# Molecular recognition of a Catechol 2,3-dioxygenase-like lactoylglutathione lyase family enzyme by a nanobody

Target, a Catechol 2,3-dioxygenase-like lactoylglutathione lyase family enzyme (possibly one domain of it): MADDAPPRMRATSVSIGTPRPRQAAAFYAALLGWRVTADDGPGPGEPPEAGWAQVAPPRGETGLTINLEHERHFVAPVWPARPGEPLASQHLDVQVDGDLDAAVAHALACGARLADPQPQGDVRVMLDPDGHPFCLFV

Starting nanobody (VHH), numbered sequentially along the chain: QVKLEESGGGLVQAGGSLRLSCAASGSVSSIILMGWFRQAPGKEREFVADINISNNKEYYADSVKGRFTIYRDNYKNTVYLQMNSLKPEDTAVYYCNAVVLLRGKQYWGQGTQVTVSS

The predicted pose of the binder on its target:
Amino acid sequence: MADDAPPRMRATSVSIGTPRPRQAAAFYAALLGWRVTADDGPGPGEPPEAGWAQVAPPRGETGLTINLEHERHFVAPVWPARPGEPLASQHLDVQVDGDLDAAVAHALACGARLADPQPQGDVRVMLDPDGHPFCLFV
Amino acid sequence: QVKLEESGGGLVQAGGSLRLSCAASGSVSSIILMGWFRQAPGKEREFVADINISNNKEYYADSVKGRFTIYRDNYKNTVYLQMNSLKPEDTAVYYCNAVVLLRGKQYWGQGTQVTVSS
Repeated sequence: MADDAPPRMRATSVSIGTPRPRQAAAFYAALLGWRVTADDGPGPGEPPEAGWAQVAPPRGETGLTINLEHERHFVAPVWPARPGEPLASQHLDVQVDGDLDAAVAHALACGARLADPQPQGDVRVMLDPDGHPFCLFV
Repeated sequence: QVKLEESGGGLVQAGGSLRLSCAASGSVSSIILMGWFRQAPGKEREFVADINISNNKEYYADSVKGRFTIYRDNYKNTVYLQMNSLKPEDTAVYYCNAVVLLRGKQYWGQGTQVTVSS
């Protein structure tokens, strides 16, 4: 009987669509204390926003890299979800060591916005500069 | 890799029509958008229209809405741009463009000239 184990695979990145990949990458780099590790674009004759950028954990740390990919027809998601409106089907959860209020202040200084409403005391729902929700939690 | 070949350009009088074709070959299953940009002399290349390959949603620049129609042949990896009610300001080199899934890499054709005379 052949081995039934799944193929060996590793998730290496998550990709986030954005109208401004390099600005989005700068936001996540500042938010997380991570590095911009790649970018690609724009090519000849392409708009300045074209291409993508990548943000990765500091050397020696593990984690999925984040790819910020240009979406030509980007429409900001609506949070909380409303029928018929653009859906944020995925989001980042960002664990905070210690002071959640300080983390919120940091995120705001980086260019995030605080979302409305806030469903829990131990979570803060934030919006990145393009309107993607993400969660800070303790 | 994706290779794009345009055809259908030419000279036409204002008010006339042309149809551009773009045939894709190579790694075509990875394409998520196909469409057209144009560049007039001394101007930046600008978006004209494209179509999402998975759901056929069409997108148009405001300057061409109602006059241009993009559509595709599902079986031939070919996208068409029907250009009606042409104006002299539509004069440009029209470039086929494809966007592929992995990292949104773009591919471009060599361009086809469209000239609209007064």

Every structure and every binding outcome described here is computed; none is measured in a laboratory.

## Tyrosine 59 to serine and glutamine 106 to arginine

With tyrosine 59 to serine and glutamine 106 to arginine in place, predicted binding falls far below that of the starting nanobody, which remains the incumbent, the best design so far. Tyr59, in CDR2, rests against the target's His73, and Gln106, in CDR3, hydrogen-bonds to the target's Arg72. The mutant has no reliably modelled interface, so its new contacts cannot be read. Arginine at 106 probably suits the site poorly because it sets a positive charge near the positive Arg72, but the pair does not show how much each edit contributes.

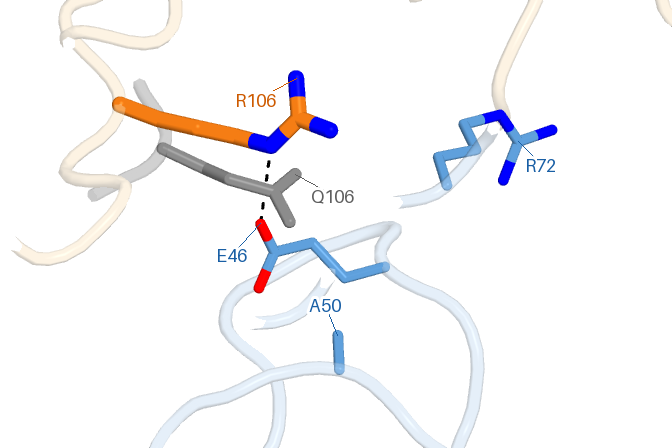
Glutamine 106 to arginine, with the old side chain in gray, the new one in orange and target residues Glu46, Ala50 and Arg72 in blue. Dashes in these pictures mark polar contacts in a single prediction; some don't hold up in repeat predictions, and the text doesn't count them.

## Aspartate 50 to glutamate and arginine 103 to asparagine

Basically, aspartate 50 to glutamate with arginine 103 to asparagine pushes predicted binding steeply downward, and the incumbent stays. In the incumbent, Asp50 of CDR2 forms a salt bridge with the target's Arg72 and both hydrogen-bonds to and packs against His73. Arg103 of CDR3 lies against the target's Trp52. The model does not settle on a trustworthy arrangement for the mutant. Glutamate keeps the negative charge, so charge alone may not satisfy position 50; its extra length could be a poor fit, though the change at 103 may equally be to blame.

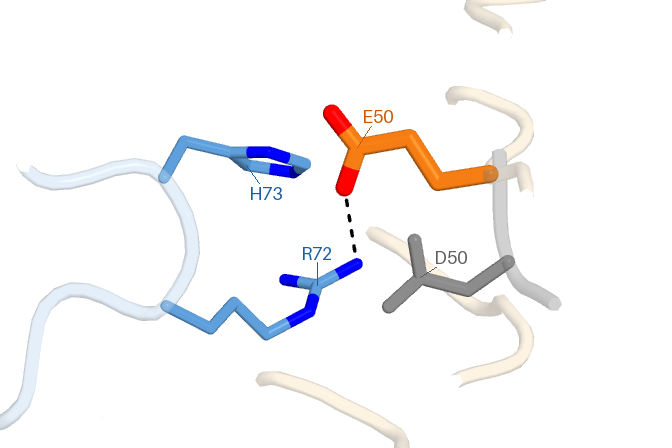
Aspartate 50 to glutamate beside target residues Arg72 and His73.

## Isoleucine 32 to lysine

The binder bearing isoleucine 32 to lysine is predicted to engage the target more tightly than the incumbent does, and becomes the new incumbent. Ile32, in CDR1, has no steady contact with the target. Lys32 forms a salt bridge with the target's Glu71. As this is the only edit, the gain belongs to it, and the likely reason is simple: a positive side chain now faces a negative one where an oily side chain did no visible work.

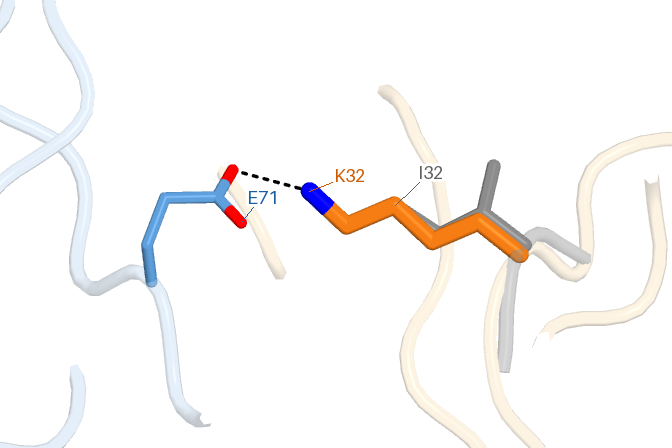
Isoleucine 32 to lysine beside target residue Glu71.

## Arginine 103 to isoleucine

Following arginine 103 to isoleucine, predicted binding to the target is sharply reduced, and the lysine 32 mutant stays the incumbent. Arg103 packs against the target's Trp52 from CDR3. With isoleucine there, the predicted complex is too uncertain for its contacts to be interpreted. The edit stands alone, so the loss can be assigned to position 103. Isoleucine is oily and might be expected to suit a tryptophan, so the penalty suggests that arginine's charge or its longer chain matters here.

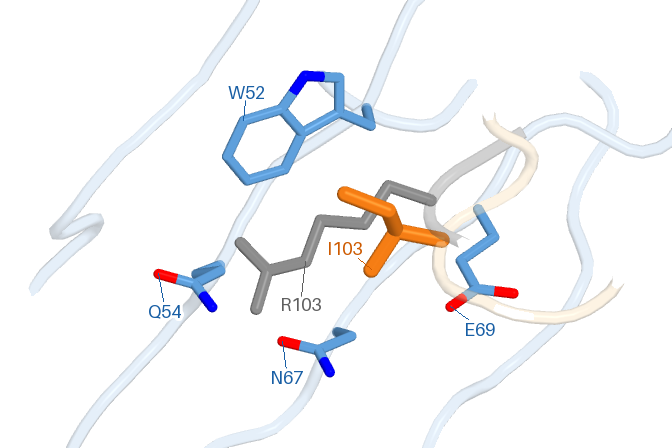
Arginine 103 to isoleucine beside target residues Trp52, Gln54, Asn67 and Glu69.

## Aspartate 50 to asparagine

With aspartate 50 to asparagine in place, predicted binding falls a long way, and the incumbent is unchanged. Asp50 holds the target's Arg72 by a salt bridge and His73 by a hydrogen bond and packing. Asparagine is nearly the same size but neutral, and the model finds no dependable interface for it. Because nothing else changes, this mutant isolates the effect: the negative charge opposite Arg72 appears to be essential to the predicted binding.

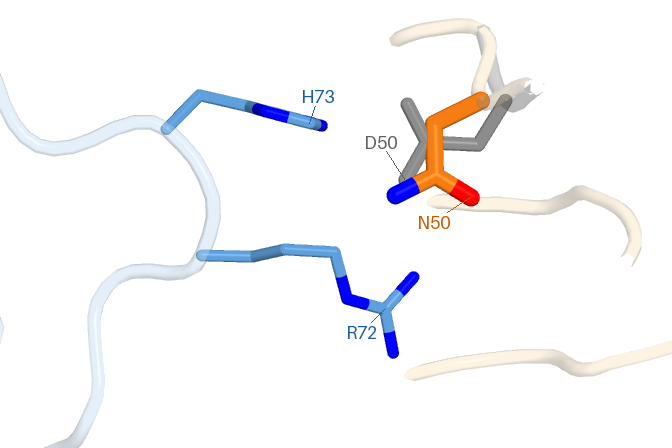
Aspartate 50 to asparagine, laid onto the earlier design's pose, beside target residues Arg72 and His73.

## Glycine 104 to serine and glutamine 106 to asparagine

Basically, glycine 104 to serine with glutamine 106 to asparagine pushes predicted binding upward, and both edits are carried forward in a new incumbent. Both residues sit in CDR3. Gly104 only grazes the target's Glu69, whereas the side chain of Ser104 hydrogen-bonds to the backbone of His70. Asn106 keeps what Gln106 had, packing against the target's Glu46 and a hydrogen bond to Arg72. Elsewhere, the binder's Leu33 now also packs against Arg72. The new serine bond is a plausible source of the gain, but the two edits are not separated.

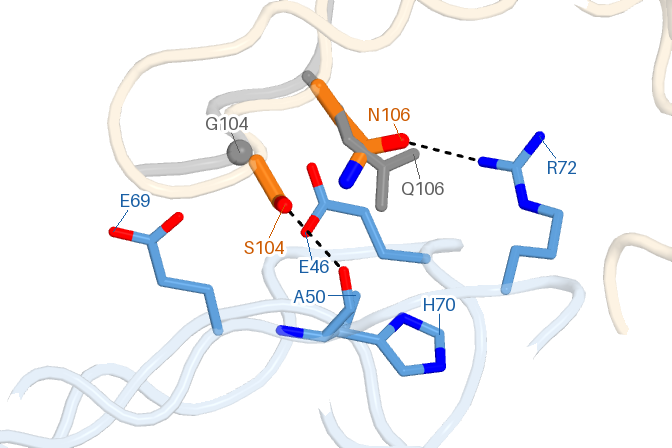
Glutamine 106 to asparagine and glycine 104 to serine beside target residues Glu46, Ala50, Glu69, His70 and Arg72.

## Leucine 33 to threonine and arginine 103 to proline

The binder bearing leucine 33 to threonine and arginine 103 to proline is predicted to engage the target far less tightly than the incumbent does, so the incumbent holds. Leu33, in CDR1, packs against the target's Arg72 and His73; Thr33 merely brushes Arg72. Arg103 packs against Trp52 and hydrogen-bonds to Glu69 through its own backbone, while Pro103 keeps no steady contact. The bond from Ser104 to the backbone of His70 also disappears. Threonine's smaller, more polar side chain probably offers less packing surface, but the losses at 103 are at least as visible.

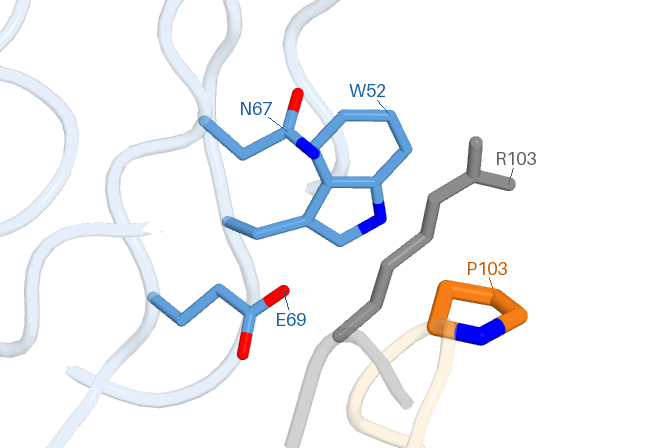
Arginine 103 to proline beside target residues Trp52, Asn67 and Glu69.

## Asparagine 52 to arginine and asparagine 106 to glutamine

Following asparagine 52 to arginine and asparagine 106 to glutamine, predicted binding to the target is reduced, and neither edit is kept. Asn52, in CDR2, has no steady contact, and Arg52 gains a salt bridge with the target's Glu71. Gln106 retains the hydrogen bond to Arg72 but gives up the packing against Glu46. Ser104 exchanges its bond to the backbone of His70 for one to Glu69. A new pairing of opposite charges evidently does not guarantee a gain; its benefit may be offset by the contacts lost in CDR3.

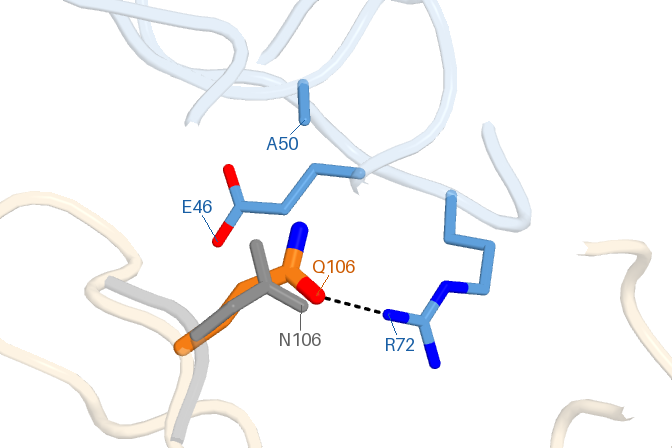
Asparagine 106 to glutamine beside target residues Glu46, Ala50 and Arg72.

## Aspartate 50 to threonine and leucine 101 to alanine

With aspartate 50 to threonine and leucine 101 to alanine in place, predicted binding falls drastically, and the incumbent remains. Asp50 again brings its salt bridge to the target's Arg72 and its contacts with His73. Leu101, in CDR3, just touches Glu69. No interface can be read with confidence for the mutant. Threonine is polar but uncharged, so it cannot replace the salt bridge, which is the likelier cause, although the alanine edit is not ruled out.

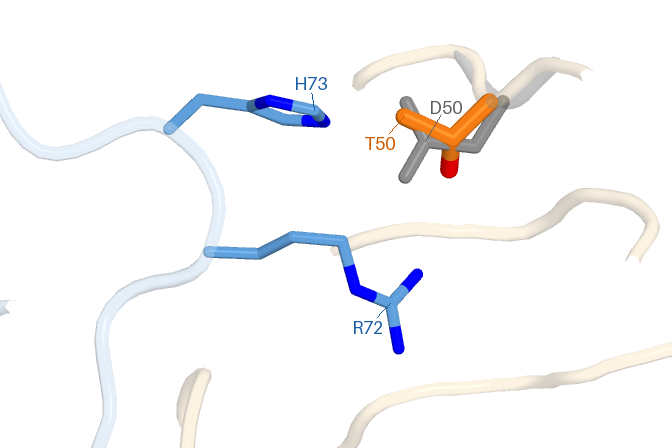
Aspartate 50 to threonine, laid onto the earlier design's pose, beside target residues Arg72 and His73.

## Lysine 32 to glycine and asparagine 97 to aspartate

Basically, lysine 32 to glycine with asparagine 97 to aspartate pushes predicted binding far downward, leaving the incumbent in place. In the incumbent's present model, Lys32 makes only slight contact with the target's His70, and Asn97 of CDR3 hydrogen-bonds to Arg72. The mutant's pose is not reliable. Aspartate's negative charge might be expected to welcome Arg72, so the contacts do not explain the size of the loss, nor do they divide it between the edits.

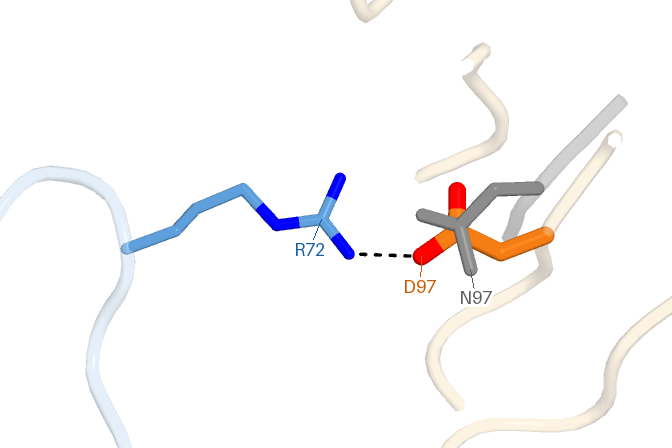
Asparagine 97 to aspartate beside target residue Arg72.

## Tyrosine 59 to histidine and arginine 103 to alanine

The binder bearing tyrosine 59 to histidine and arginine 103 to alanine is predicted to engage the target less tightly than the incumbent does, and is set aside. His59 still packs against the target's His73 and adds a hydrogen bond to it. Ala103 still touches Trp52 and keeps its backbone hydrogen bond to Glu69. What disappears is the packing of Leu33 against Arg72. Alanine's small, uncharged side chain may simply contribute less than arginine's at 103, but the two edits remain entangled.

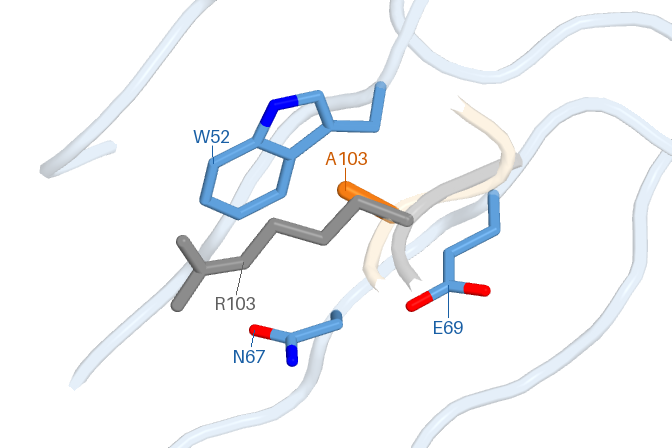
Arginine 103 to alanine beside target residues Trp52, Asn67 and Glu69.

## Asparagine 106 to aspartate

Following asparagine 106 to aspartate, predicted binding to the target is reduced, and asparagine stays. Asn106 packs against the target's Glu46 and hydrogen-bonds to Arg72. Asp106 forms a salt bridge with Arg72 but no longer packs against Glu46. The binder's Arg45 gains a hydrogen bond to the backbone of Gly45, and its Trp108 packs against Pro47. This single edit comes out behind despite its new contacts, perhaps because a negative charge is unwelcome so near the negative Glu46.

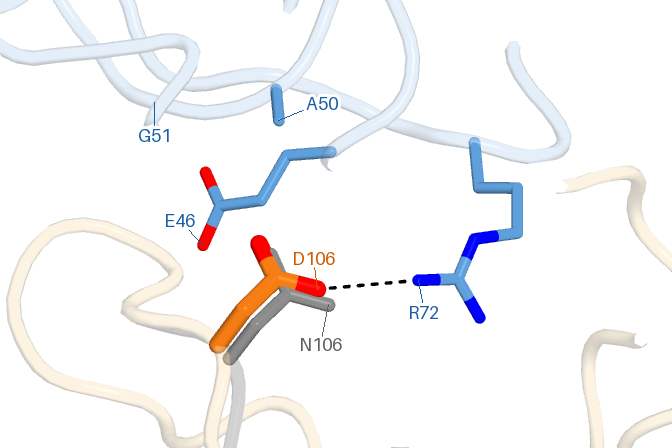
Asparagine 106 to aspartate beside target residues Glu46, Ala50, Gly51 and Arg72.

## Leucine 33 to tyrosine and serine 104 to aspartate

With leucine 33 to tyrosine and serine 104 to aspartate in place, predicted binding falls heavily, and the incumbent stands. Tyr33 hydrogen-bonds to the target's Glu71 and packs against Glu71 and His73, but loses Leu33's packing against Arg72. Asp104 gives up Ser104's bond to the backbone of His70 and sits close to Glu71. Repulsion between these two negative charges is a reasonable suspect, though the tyrosine edit may share in the loss.

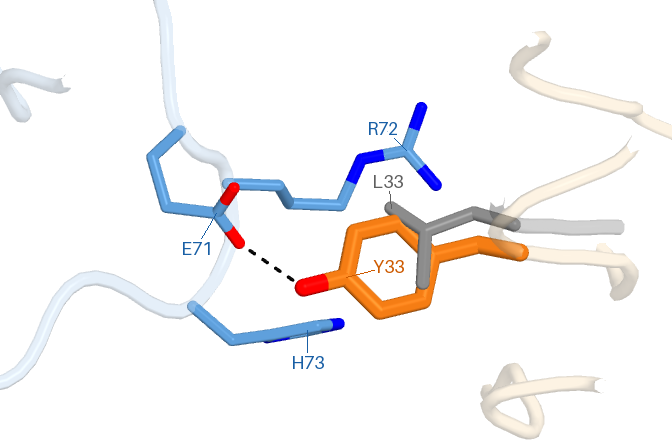
Leucine 33 to tyrosine beside target residues Glu71, Arg72 and His73.

## Arginine 103 to phenylalanine and serine 104 to threonine

Basically, arginine 103 to phenylalanine with serine 104 to threonine pushes predicted binding downward, and neither edit is adopted. Phe103 still packs against the target's Trp52, but the backbone hydrogen bond from position 103 to Glu69 is gone. Thr104 packs against Glu69 and loses the bond to the backbone of His70. Aromatic contact with Trp52 apparently does not make up for the lost polar contacts, whichever edit causes them.

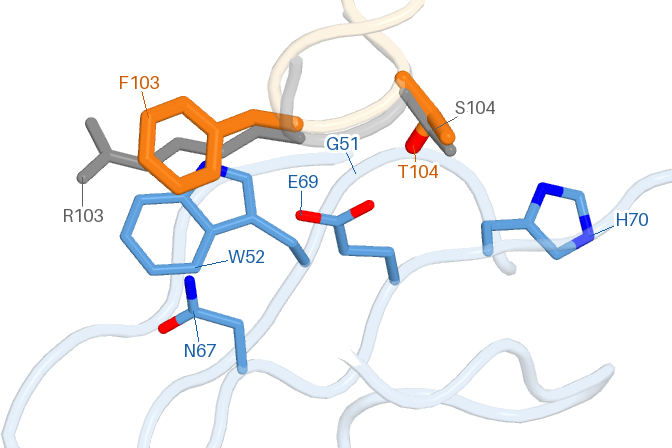
Arginine 103 to phenylalanine and serine 104 to threonine beside target residues Gly51, Trp52, Asn67, Glu69 and His70.

## Asparagine 55 to aspartate

The binder bearing asparagine 55 to aspartate is predicted to engage the target about as tightly as the incumbent does, and the incumbent is retained. Position 55, in CDR2, has no steady contact with the target before or after the edit. The added negative charge probably lies too far from the interface to matter much.

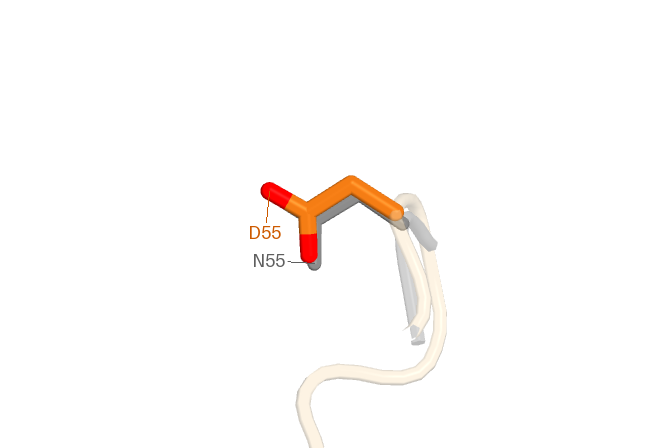
Asparagine 55 to aspartate, with no target residue close enough to be drawn.

## Asparagine 97 to glutamine

Following asparagine 97 to glutamine, predicted binding to the target is greatly reduced, and asparagine is retained. Gln97 keeps the hydrogen bond to the target's Arg72, yet its neighbors change: Leu33 no longer packs against Arg72, and Asn106 trades its hydrogen bond to Arg72 for one to Glu46. The edit is alone, so the loss is its own. The two side chains share the same chemistry and differ in length, which suggests that glutamine is too long for this spot.

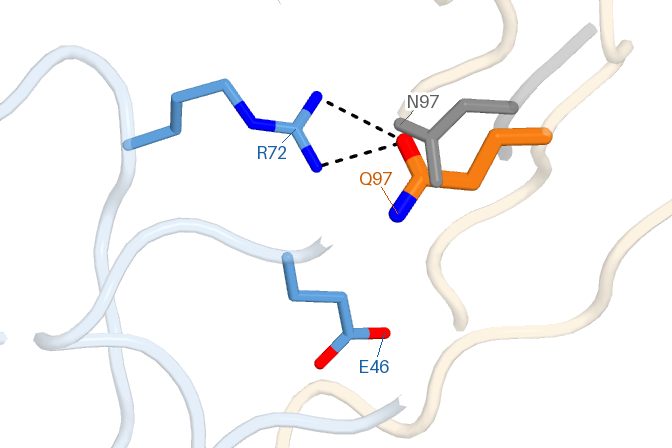
Asparagine 97 to glutamine beside target residues Glu46 and Arg72.

## Tyrosine 59 to lysine and asparagine 106 to isoleucine

With tyrosine 59 to lysine and asparagine 106 to isoleucine in place, predicted binding falls very far, and the incumbent persists. Tyr59 packs against the target's His73; Asn106 packs against Glu46 and hydrogen-bonds to Arg72. The mutant yields no pose firm enough to interpret. Isoleucine's side chain cannot hydrogen-bond, so the link to Arg72 would be lost, but the lysine edit may matter just as much.

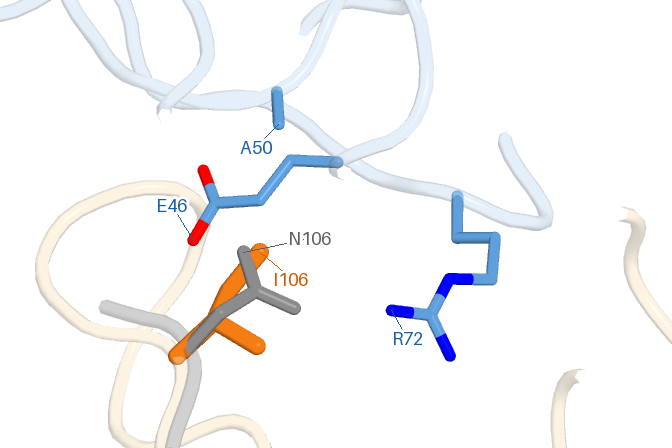
Asparagine 106 to isoleucine, laid onto the earlier design's pose, beside target residues Glu46, Ala50 and Arg72.

## Serine 29 to phenylalanine and leucine 102 to arginine

Basically, serine 29 to phenylalanine with leucine 102 to arginine pushes predicted binding upward, and both edits enter the incumbent. Residue 29 lies in CDR1 and residue 102 in CDR3, and neither has a steady contact with the target before or after. The contacts therefore do not explain the gain, and the pair leaves open which edit provides it.

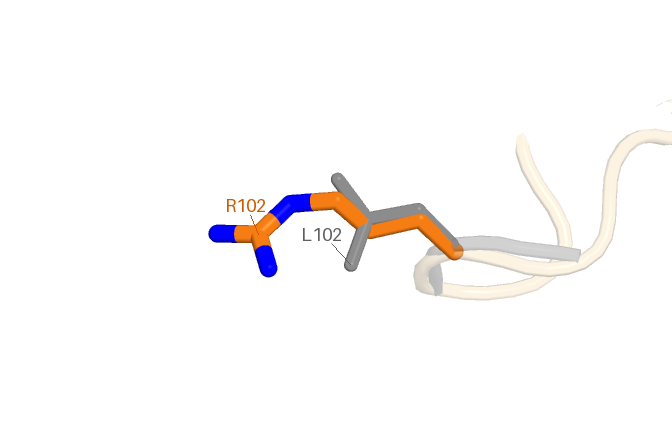
Leucine 102 to arginine, with no target residue close enough to be drawn.

## The final design

The last incumbent is the overall best, and its predicted binding is far stronger than that of the starting nanobody. It carries phenylalanine 29, lysine 32, arginine 102, serine 104 and asparagine 106.

Final design: QVKLEESGGGLVQAGGSLRLSCAASGSVFSIKLMGWFRQAPGKEREFVADINISNNKEYYADSVKGRFTIYRDNYKNTVYLQMNSLKPEDTAVYYCNAVVLRRSKNYWGQGTQVTVSS

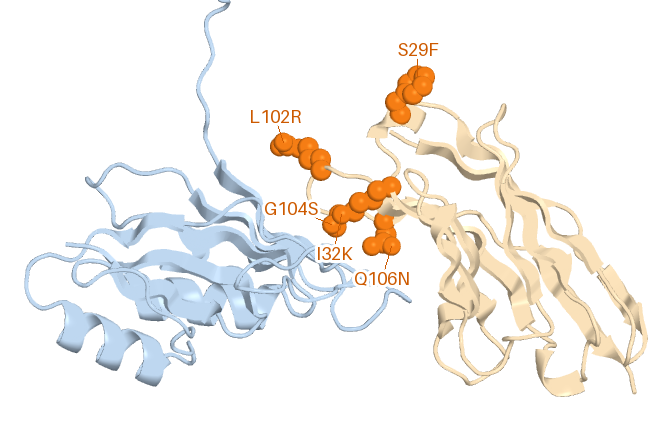
The whole final complex, with the target in pale blue, the binder in pale orange and the side chains that differ from the start as orange spheres.

## What this target wants from a binder

The predictions favor a binder that answers the charges of the target's Glu46 and Glu69 to His73. The clearest demand is at position 50, where aspartate meets Arg72 and His73. Neutral asparagine fails there on its own, and glutamate and threonine fail in company with other edits. Position 97 favors asparagine: glutamine alone is much worse even with its hydrogen bond to Arg72 intact, and aspartate fails alongside another edit.

Position 103 favors arginine against Trp52. Isoleucine alone is costly, and asparagine, proline, alanine and phenylalanine all lose ground in pairs. Position 32 favors lysine, whose positive charge can reach Glu71. Position 106 favors a short, neutral, polar side chain: aspartate alone is worse, and arginine, glutamine and isoleucine appear only in losing pairs. Serine at 104 arrives in a winning pair, while aspartate and threonine there belong to losing ones.

Leucine 33 and tyrosine 59 are best left alone, though every replacement tried at either was paired with another edit. Phe37, Arg45, Phe47 and Trp108 also contact the target but were never varied, so their importance is untested.

What to avoid is negative charge beside Glu46 or Glu71, positive charge beside Arg72, and trust in any single new contact, since several mutants gain one and still lose predicted binding. The benefit of the edits at 29 and 102 remains unexplained, and whether any of these designs truly binds is unknown.